The target was a YbaB/EbfC family DNA-binding protein from Weeksellaceae: MLKNISTEKTILLRQKQEEIKRKLDQEFIIYNSGHISIRLSLLGNIIEISNPGSKGLIDIITIINEATTEARQLFDVKQAEMLQKELVNLI

The starting antibody Fv, with each chain numbered sequentially: VH: QVQLQESGPGLVQPSQSLSITCTVSGFPVSYYRIHWVRQSPGKGLEWLGVIYNTGRIDYNAAFISRLSISKDNSKSQVFFKMNSLQTNDTAIYFCVRTDNLSTSLAYWGQGTLVTVSA VL: DVLMTQTPLSLPVSLGDQASISCRSSQTLEIFTNYNALEWYLQKPGQSPKLLIYKASNRASGVPDRFSGSGSGTDFTLKISRVEAADLGVYYCFQGLHDPPTFGGGTKLEIK

Modelled complex:
């Protein structure tokens, strides 16, 4: 009986994890650095860049790498928060 | 709970240096940008600089010659140092974290009053 | 630096009134398609500023729907449909698009 209940909750949790990942794969952020603005997915895919500040190429590369790093960190944070919310509902 | 708390000297004499420590909790400081903003009667709210999650720093050009920002990720602390203070540097100094999904200034410390007086 | 001009500087109201606060920037705050990098903050007496509106019109978490932001480019408005005592304080607009980030001078919302 305990094994069956644990197995059902385990399957439901995996379904929620995949659902959360699919939702987060569709999200994007705007990264503003005062000179360059980037729209990118939480997976780090760059969608749009605006360079109104005339930054040089090396500076742009640095800012892109920071933006993709921030996006991935936000993915991790949001995934953990959404999973915690689902765990409360299961308990 | 996301919290930021500034700790500074209160009173500073002209020409001396200001050091403020921002201690954070409820999030890993290595994941978020921390901004510094001050509020004074003469100039209102002024943005001073930011330290990025990677440790890179941008300063307001008006302060870059006398401002230094750094952090210690393992201690969850961000450090603010400003040299050559004058009386018009009297202000409440804030450290500020951005929001999860935006670059908005979502989480502010209480602020620490710094008075520059002879 | 981008100048953020707020009007009025002081806005006396009665509770229940509609309030309207204007912010004008010296440069456009619009980037990409329909993204306006304008934020509104409220500072209540003795407190730190709190985010109300981002992207010109999006309410931050926990902000009541009587607050609404609008505008684009260089002209933005914050409206409060029914002012409550909790809404009193100083309102600031802010831009973080152009270096350096800059705040408006503030609008004090106060009781007549």
């Amino acid at each position: 009986m305990l094994k069956n209940i644990s197995t059902e909750k385990t399957i439901l949790l995996r379904q929620k994890q995949e659902e959360i990942k699919r939702k987060l794969d569709q999200e994007f952020i705007i990264y503003n650095s005062g000179h360059i603005s980037i729209r990118l997915s939480l997976l780090g895919n760059i969608i749009e860049i605006s360079n109104p500040g005339s930054k040089g190429l090396i500076d742009i590369i640095t800012i892109i790498n920071e933006a993709t790093t921030e996006a991935r960190q936000l993915f991790d944070v949001k995934q953990a928060e959404m999973l915690q919310k689902e765990l409360v509902n299961l308990i | 709970q996301v919290q930021l708390q500034e700790s500074g000297p209160g009173l500073v004499q002209p020409s001396q240096s200001l050091s403020i420590t921002c201690t954070v909790s409820g999030f890993p400081v290595s994941y978020y940008r921390i901004h510094w903003v001050r509020q004074s009667p003469g100039k209102g709210l002024e943005w001073l600089g930011v330290i990025y999650n990677t440790g890179r720093i941008d300063y307001n050009a008006a302060f870059i010659s006398r401002l230094s920002i750094s952090k210690d990720n393992s201690k969850s602390q961000v450090f603010f140092k400003m040299n050559s203070l004058q009386t018009n540097d009297t202000a409440i100094y804030f450290c500020v974290r951005t929001d999860n999904l935006s670059t908005s200034l979502a989480y502010w410390g209480q602020g620490t009053l710094v008075t520059v007086s002879a | 630096d981008v100048l953020m001009t707020q009007t009025p500087l002081s806005l006396p109201v009665s509770l229940g009134d509609q309030a309207s606060i204007s912010c004008r920037s010296s440069q456009t705050l619009e980037i990409f398609t329909n993204y306006n990098a304008l934020e509104w903050y409220l500072q209540k007496p003795g407190q730190s500023p709190k985010l109300l509106i981002y992207k010109a019109s999006n309410r931050a978490s926990g902000v009541p729907d009587r607050f609404s932001g609008s505008g684009s480019g260089t002209d933005f408005t914050l409206k409060i449909s029914r002012v409550e005592a909790a809404d009193l304080g100083v309102y600031y607009c802010f831009q973080g698009l152009h270096d350096p980030p800059t705040f408006g001078g503030g609008t004090k919302l106060e009781i007549k």

Nothing was tested in the laboratory; all structures and effects on binding were computed predictions.

## Step 1: Longer or similar side chains

Heavy-chain R56K and N100Q with light-chain D99E were predicted to be neutral, leaving the starting design as the baseline. Lys56 preserved the salt bridge to target Glu66, and Gln100 added packing against target Leu74 and Lys78. Glu99, however, lost the hydrogen bonds to target Gly34 and His35, perhaps offsetting that gain.

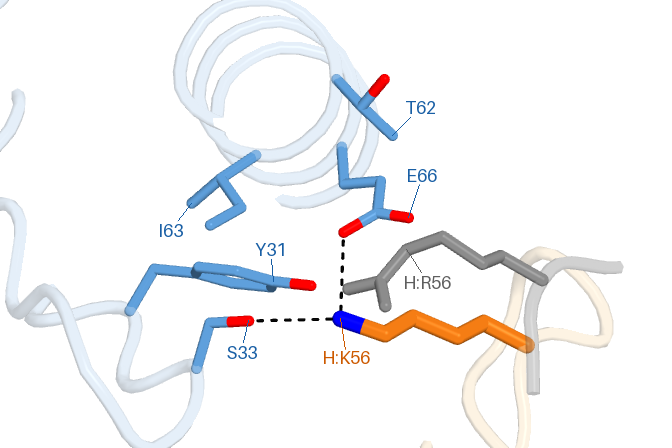
Heavy-chain R56K, with the old side chain gray, the new one orange, and target residues including Ile63 and Glu66 blue. Dashes in these pictures mark polar contacts in a single prediction; the text goes by what most predictions agree on, which may be fewer bonds.

## Step 2: Moving an arginine

Heavy-chain R33A, N53R and T54A left predicted binding about the same. The alanines gave up their target contacts, including the salt bridge to Glu70, but Arg53 formed its own bridge to that glutamate. The target's charge could apparently be met from either loop.

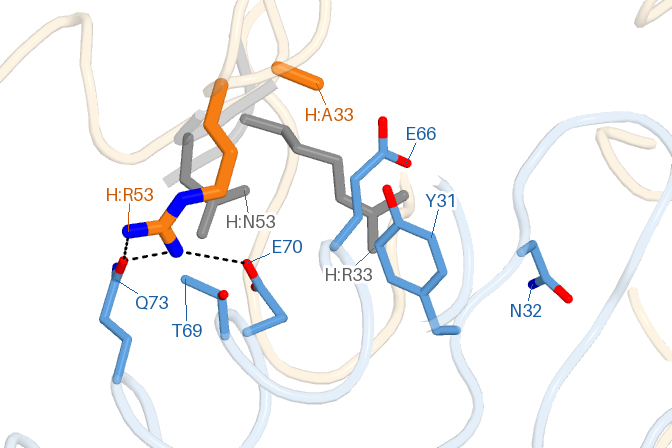
Heavy-chain N53R and R33A near target Tyr31, Glu70 and Gln73.

## Step 3: Glycine, isoleucine and alanine

Heavy-chain S30G and T54I with light-chain F32A were computed to be unfavorable. No reliable complex emerged. Phe32 had lain across the target's strands, touching Ile30, Ser37 to Arg39 and Glu48 to Ser50, a surface alanine could hardly cover. Isoleucine also lacked the hydroxyl of Thr54, which had hydrogen-bonded to target Glu66.

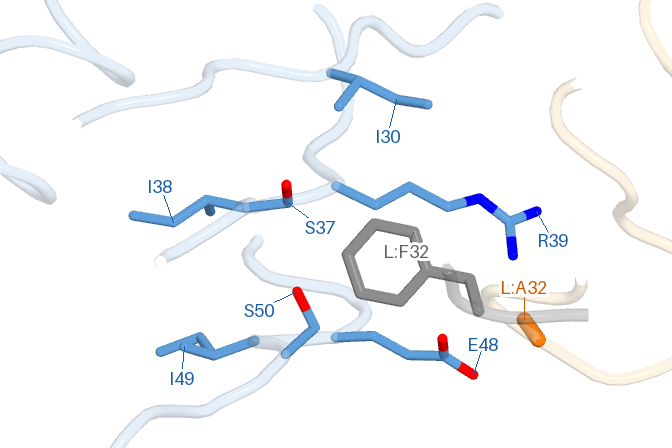
Light-chain F32A against target Ile30, Arg39 and Glu48.

## Step 4: Two aspartates and a leucine

Heavy-chain N53D and R56L with light-chain Y35D were predicted to weaken binding greatly. The antibody could not be placed with confidence. Removing the Arg56 salt bridge while adding an acid near the target's acidic helix was a plausible cause, as was putting a charge where Tyr35 had covered target Ile30.

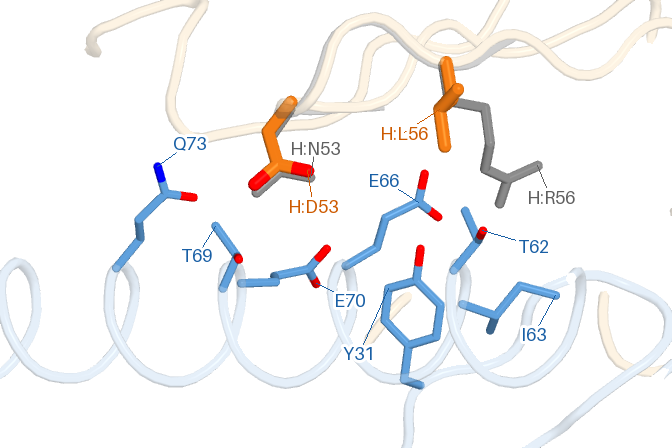
Heavy-chain R56L and N53D, laid onto the baseline pose, near target Glu66, Glu70 and Gln73.

## Step 5: The first loop of each chain

Heavy-chain Y31P and R33S with light-chain Y35R were predicted to be strongly deleterious. The binding geometry became uncertain. The replaced tyrosines had rested on the target, one on Gln73 and Val77, the other on Ile30. Unlike in step 2, no new heavy-chain arginine stood in for Arg33 at target Glu70.

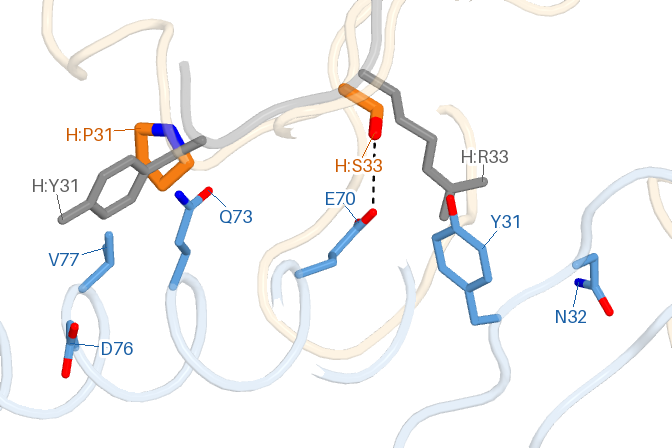
Heavy-chain Y31P and R33S near target Glu70, Gln73 and Val77.

## Step 6: Shifts in polarity

Heavy-chain Y52F and L101Q with light-chain A37V were computed to make little difference. Phe52 still leaned on target Tyr31, so the hydroxyl seemed dispensable here. Gln101 gained hydrogen bonds to target Glu27 and Lys78, which may merely have repaid the cost of shedding water. Val37 remained peripheral.

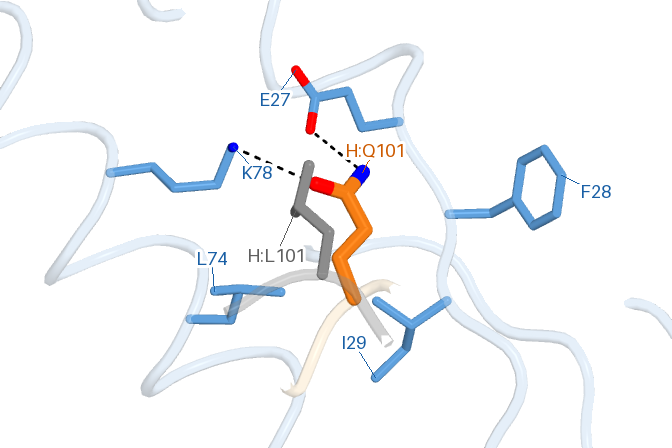
Heavy-chain L101Q among target Glu27, Leu74 and Lys78.

## Step 7: The third loop of each chain

Heavy-chain N100L and L101E with light-chain G96F were predicted to strengthen binding, and all three entered the baseline. Leu100 traded a hydrogen bond to target Glu81 for packing along the helix at Glu70, Gln73 and Leu74. Glu101 formed a salt bridge with target Lys78, despite lying near target Glu27. Phe96 settled against the target's Ser33–Gly34 loop and made a backbone hydrogen bond. Any of these could have contributed.

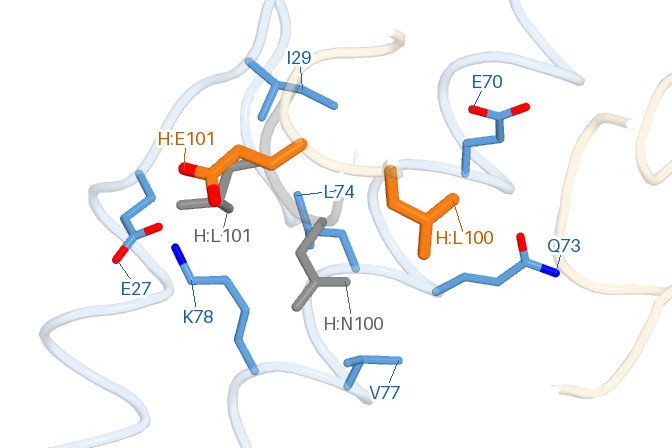
Heavy-chain N100L and L101E near target Glu27, Glu70, Leu74 and Lys78.

## Step 8: Two arginines and an alanine

Heavy-chain R33T and R56F with light-chain A37P were computed to be highly unfavorable. The salt bridges to target Glu70 and Glu66 both disappeared: Thr33 scarcely reached the target, and Phe56 touched Thr62 instead. A new bridge from light-chain Asp99 to target Lys55 evidently did not compensate.

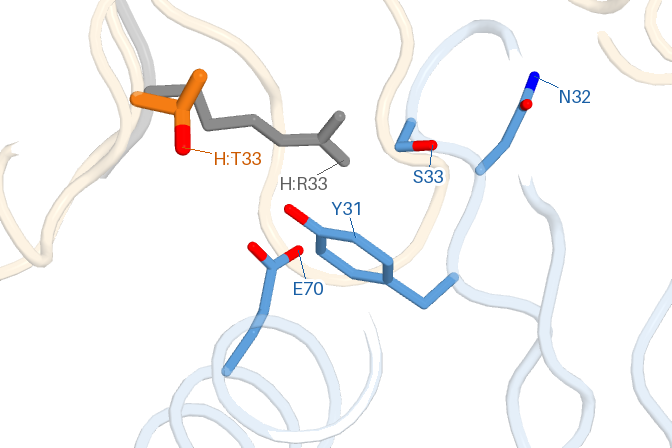
Heavy-chain R33T near target Tyr31, Asn32 and Glu70.

## Step 9: Redistributing bulk

Heavy-chain E101G with light-chain F32L and L97W was predicted to weaken binding. Gly101 surrendered the salt bridge to target Lys78, while Leu32, though hydrophobic, no longer reached target Ile38, Arg39 or Ile49. These losses seemed to outweigh the new packing of Trp97 around target His35 and Ile36.

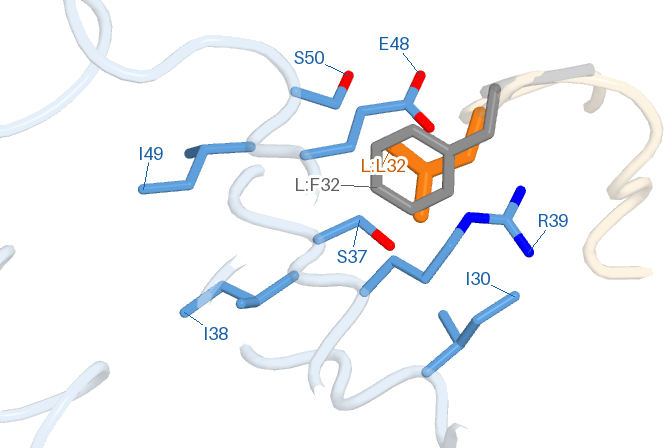
Light-chain F32L against target Ile30, Ile38, Arg39 and Ile49.

## Step 10: Leucine, proline and histidine

Heavy-chain Y31L and R33P with light-chain F96H were predicted to be neutral. Leu31 kept contact with target Gln73, Pro33 touched target Glu70 without a salt bridge, and His96 lost hold of the target loop. The contacts did not explain this tolerance, but neither Arg33 nor Phe96 appeared essential.

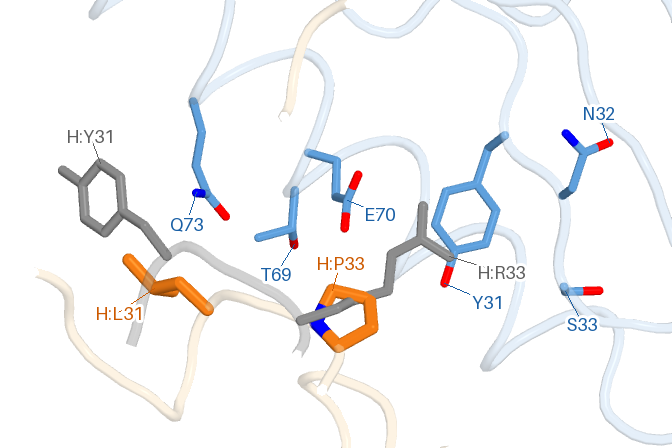
Heavy-chain R33P and Y31L near target Tyr31, Glu70 and Gln73.

## Step 11: Three polar replacements

Heavy-chain S30N and D58S with light-chain F32H were predicted to be deleterious. Ser58 let go of target His35. His32 hydrogen-bonded to target Ser37 and Glu48 but lost Arg39, Ile49 and Ser50, suggesting that a smaller polar ring suited this patch less well than phenylalanine.

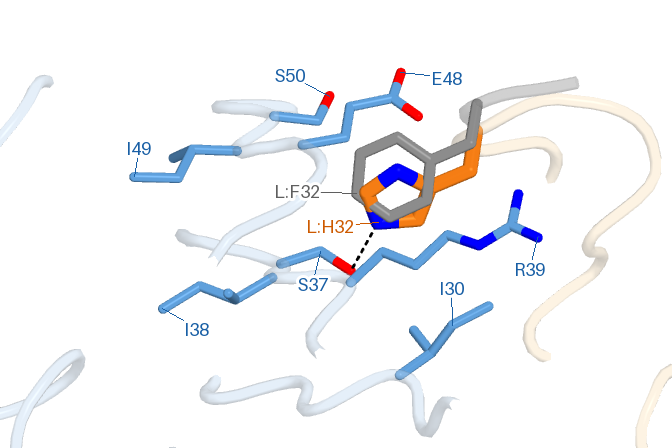
Light-chain F32H against target Ile30, Ser37 and Glu48.

## Step 12: Relocating aromatic rings

Heavy-chain R33F with light-chain F32M and L97Y was computed to be very unfavorable. With no dependable model of the complex, the cause remained open. Phe33 could not form a salt bridge with target Glu70, and flexible methionine may have matched the target's strands less well than a flat ring.

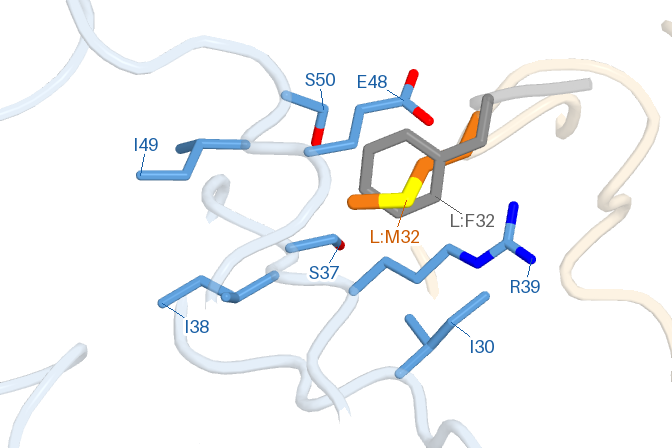
Light-chain F32M against target Ile30, Arg39 and Ile49.

## Step 13: Longer polar side chains

Heavy-chain N53R, D58E and T103Q were predicted to be beneficial and were carried into the baseline. Arg53 exchanged a hydrogen bond to target Gln73 for packing on Thr69. Glu58 left target His35 for a salt bridge with Lys55, and Gln103 hydrogen-bonded to target Glu70, whereas threonine had only grazed the target. Greater reach may have helped, although no mutation was tested alone.

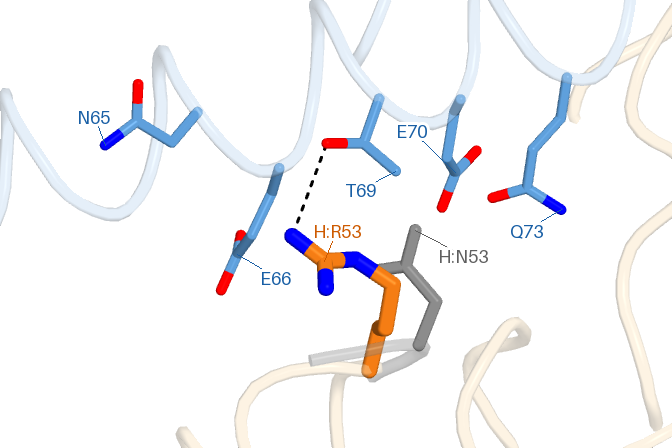
Heavy-chain N53R near target Thr69, Glu70 and Gln73.

## Step 14: Smaller side chains

Heavy-chain Y52F and L100V with light-chain I31S were predicted to weaken binding sharply. No convincing bound arrangement was found. Y52F had been tolerated in step 6, but in this baseline Tyr52 hydrogen-bonded to the backbone of target Ser33. Shortening Leu100 on the target helix, or Ile31 against target Ser50, could also have mattered.

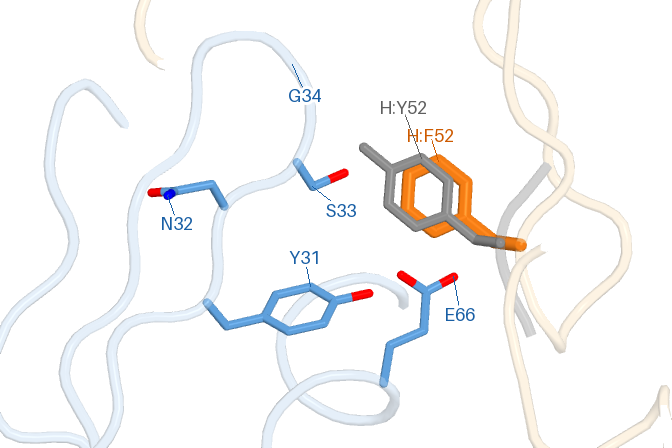
Heavy-chain Y52F near target Tyr31, Ser33 and Glu66.

## Step 15: Two glycines and an arginine

Heavy-chain R53G and R56G with light-chain D99R were computed to be strongly unfavorable. The glycines forfeited packing on target Asp59, Ile63 and Thr69 and the salt bridge to Glu66, and may have loosened their own loop. Arg99 engaged target Asn32 to Gly34, apparently too little in return.

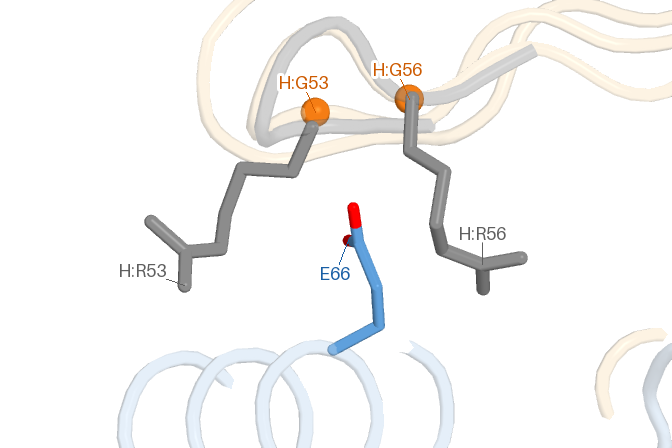
Heavy-chain R56G and R53G near target Glu66, with the baseline antibody laid onto the new pose.

## Step 16: Two lysines and a tyrosine

Heavy-chain Y31K, R33K and T54Y were predicted to strengthen binding, and the variant became the baseline. Lys31 still touched target Gln73, and Lys33 kept the bridge to target Glu70 while releasing Tyr31 and Asn32. Tyr54 lay against target Asn65 and Glu66, hydrogen-bonding to Thr69 instead of Glu66. Heavy-chain Tyr32 and Arg53 also gained contacts on this helix, suggesting a closer collective fit.

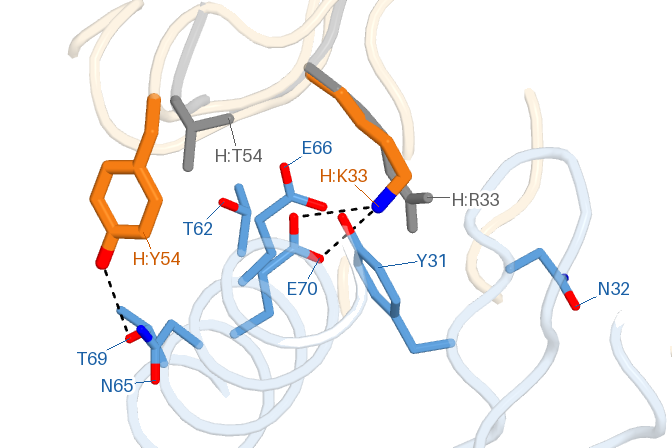
Heavy-chain T54Y and R33K near target Asn65, Glu66, Thr69 and Glu70.

## Step 17: Serine and two aliphatics

Heavy-chain K31S and E101L with light-chain Y35I were predicted to be neutral, so the baseline stood. Ser31 only brushed target Gln73. Leu101 lost both the attraction to target Lys78 and the like-charge approach to Glu27, effects that may have cancelled. Ile35 retained target Ile30 and added Phe28 and Arg39.

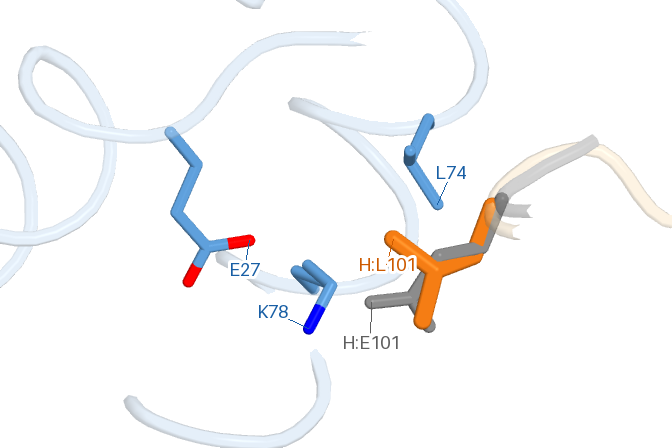
Heavy-chain E101L among target Glu27, Leu74 and Lys78.

## The resulting design

The best design combined the mutations of steps 7, 13 and 16 and was predicted to bind far more strongly than the starting antibody: VH: QVQLQESGPGLVQPSQSLSITCTVSGFPVSKYKIHWVRQSPGKGLEWLGVIYRYGRIEYNAAFISRLSISKDNSKSQVFFKMNSLQTNDTAIYFCVRTDLESQSLAYWGQGTLVTVSA VL: DVLMTQTPLSLPVSLGDQASISCRSSQTLEIFTNYNALEWYLQKPGQSPKLLIYKASNRASGVPDRFSGSGSGTDFTLKISRVEAADLGVYYCFQFLHDPPTFGGGTKLEIK

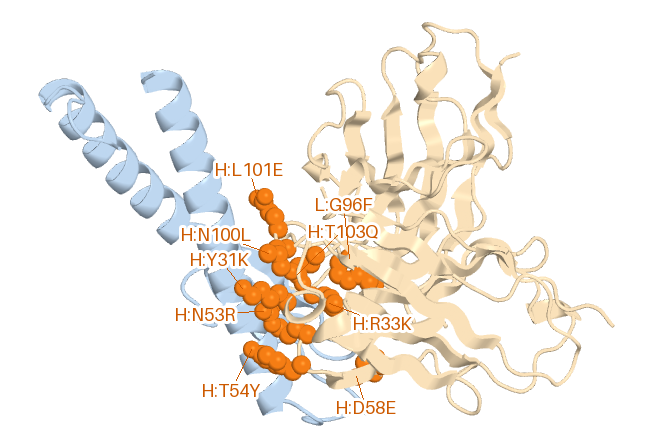
The final complex, with the target pale blue, the antibody pale orange and side chains that differ from the start as orange spheres.

## What the predictions favored

Along the target's acidic helix, the predictions favored long, positive heavy-chain residues. Position 56 faced target Glu66 and accepted arginine or lysine, whereas every variant with an uncharged residue there fared far worse. Lys33, Arg53 and Gln103 gathered around target Glu70, although a charge at position 33 was not always needed. Heavy-chain Tyr52, Tyr54 and Leu100 supplied packing along the helix, while position 101 tolerated leucine, glutamine or glutamate.

On the target's strands, the favored residue was light-chain Phe32, supported by tyrosine or isoleucine at light-chain position 35. Since mutations always came in groups, these preferences remained inferences. The changes most consistently disfavored were replacing light-chain Phe32, putting a charge at light-chain position 35, and removing the positive charge at heavy-chain position 56.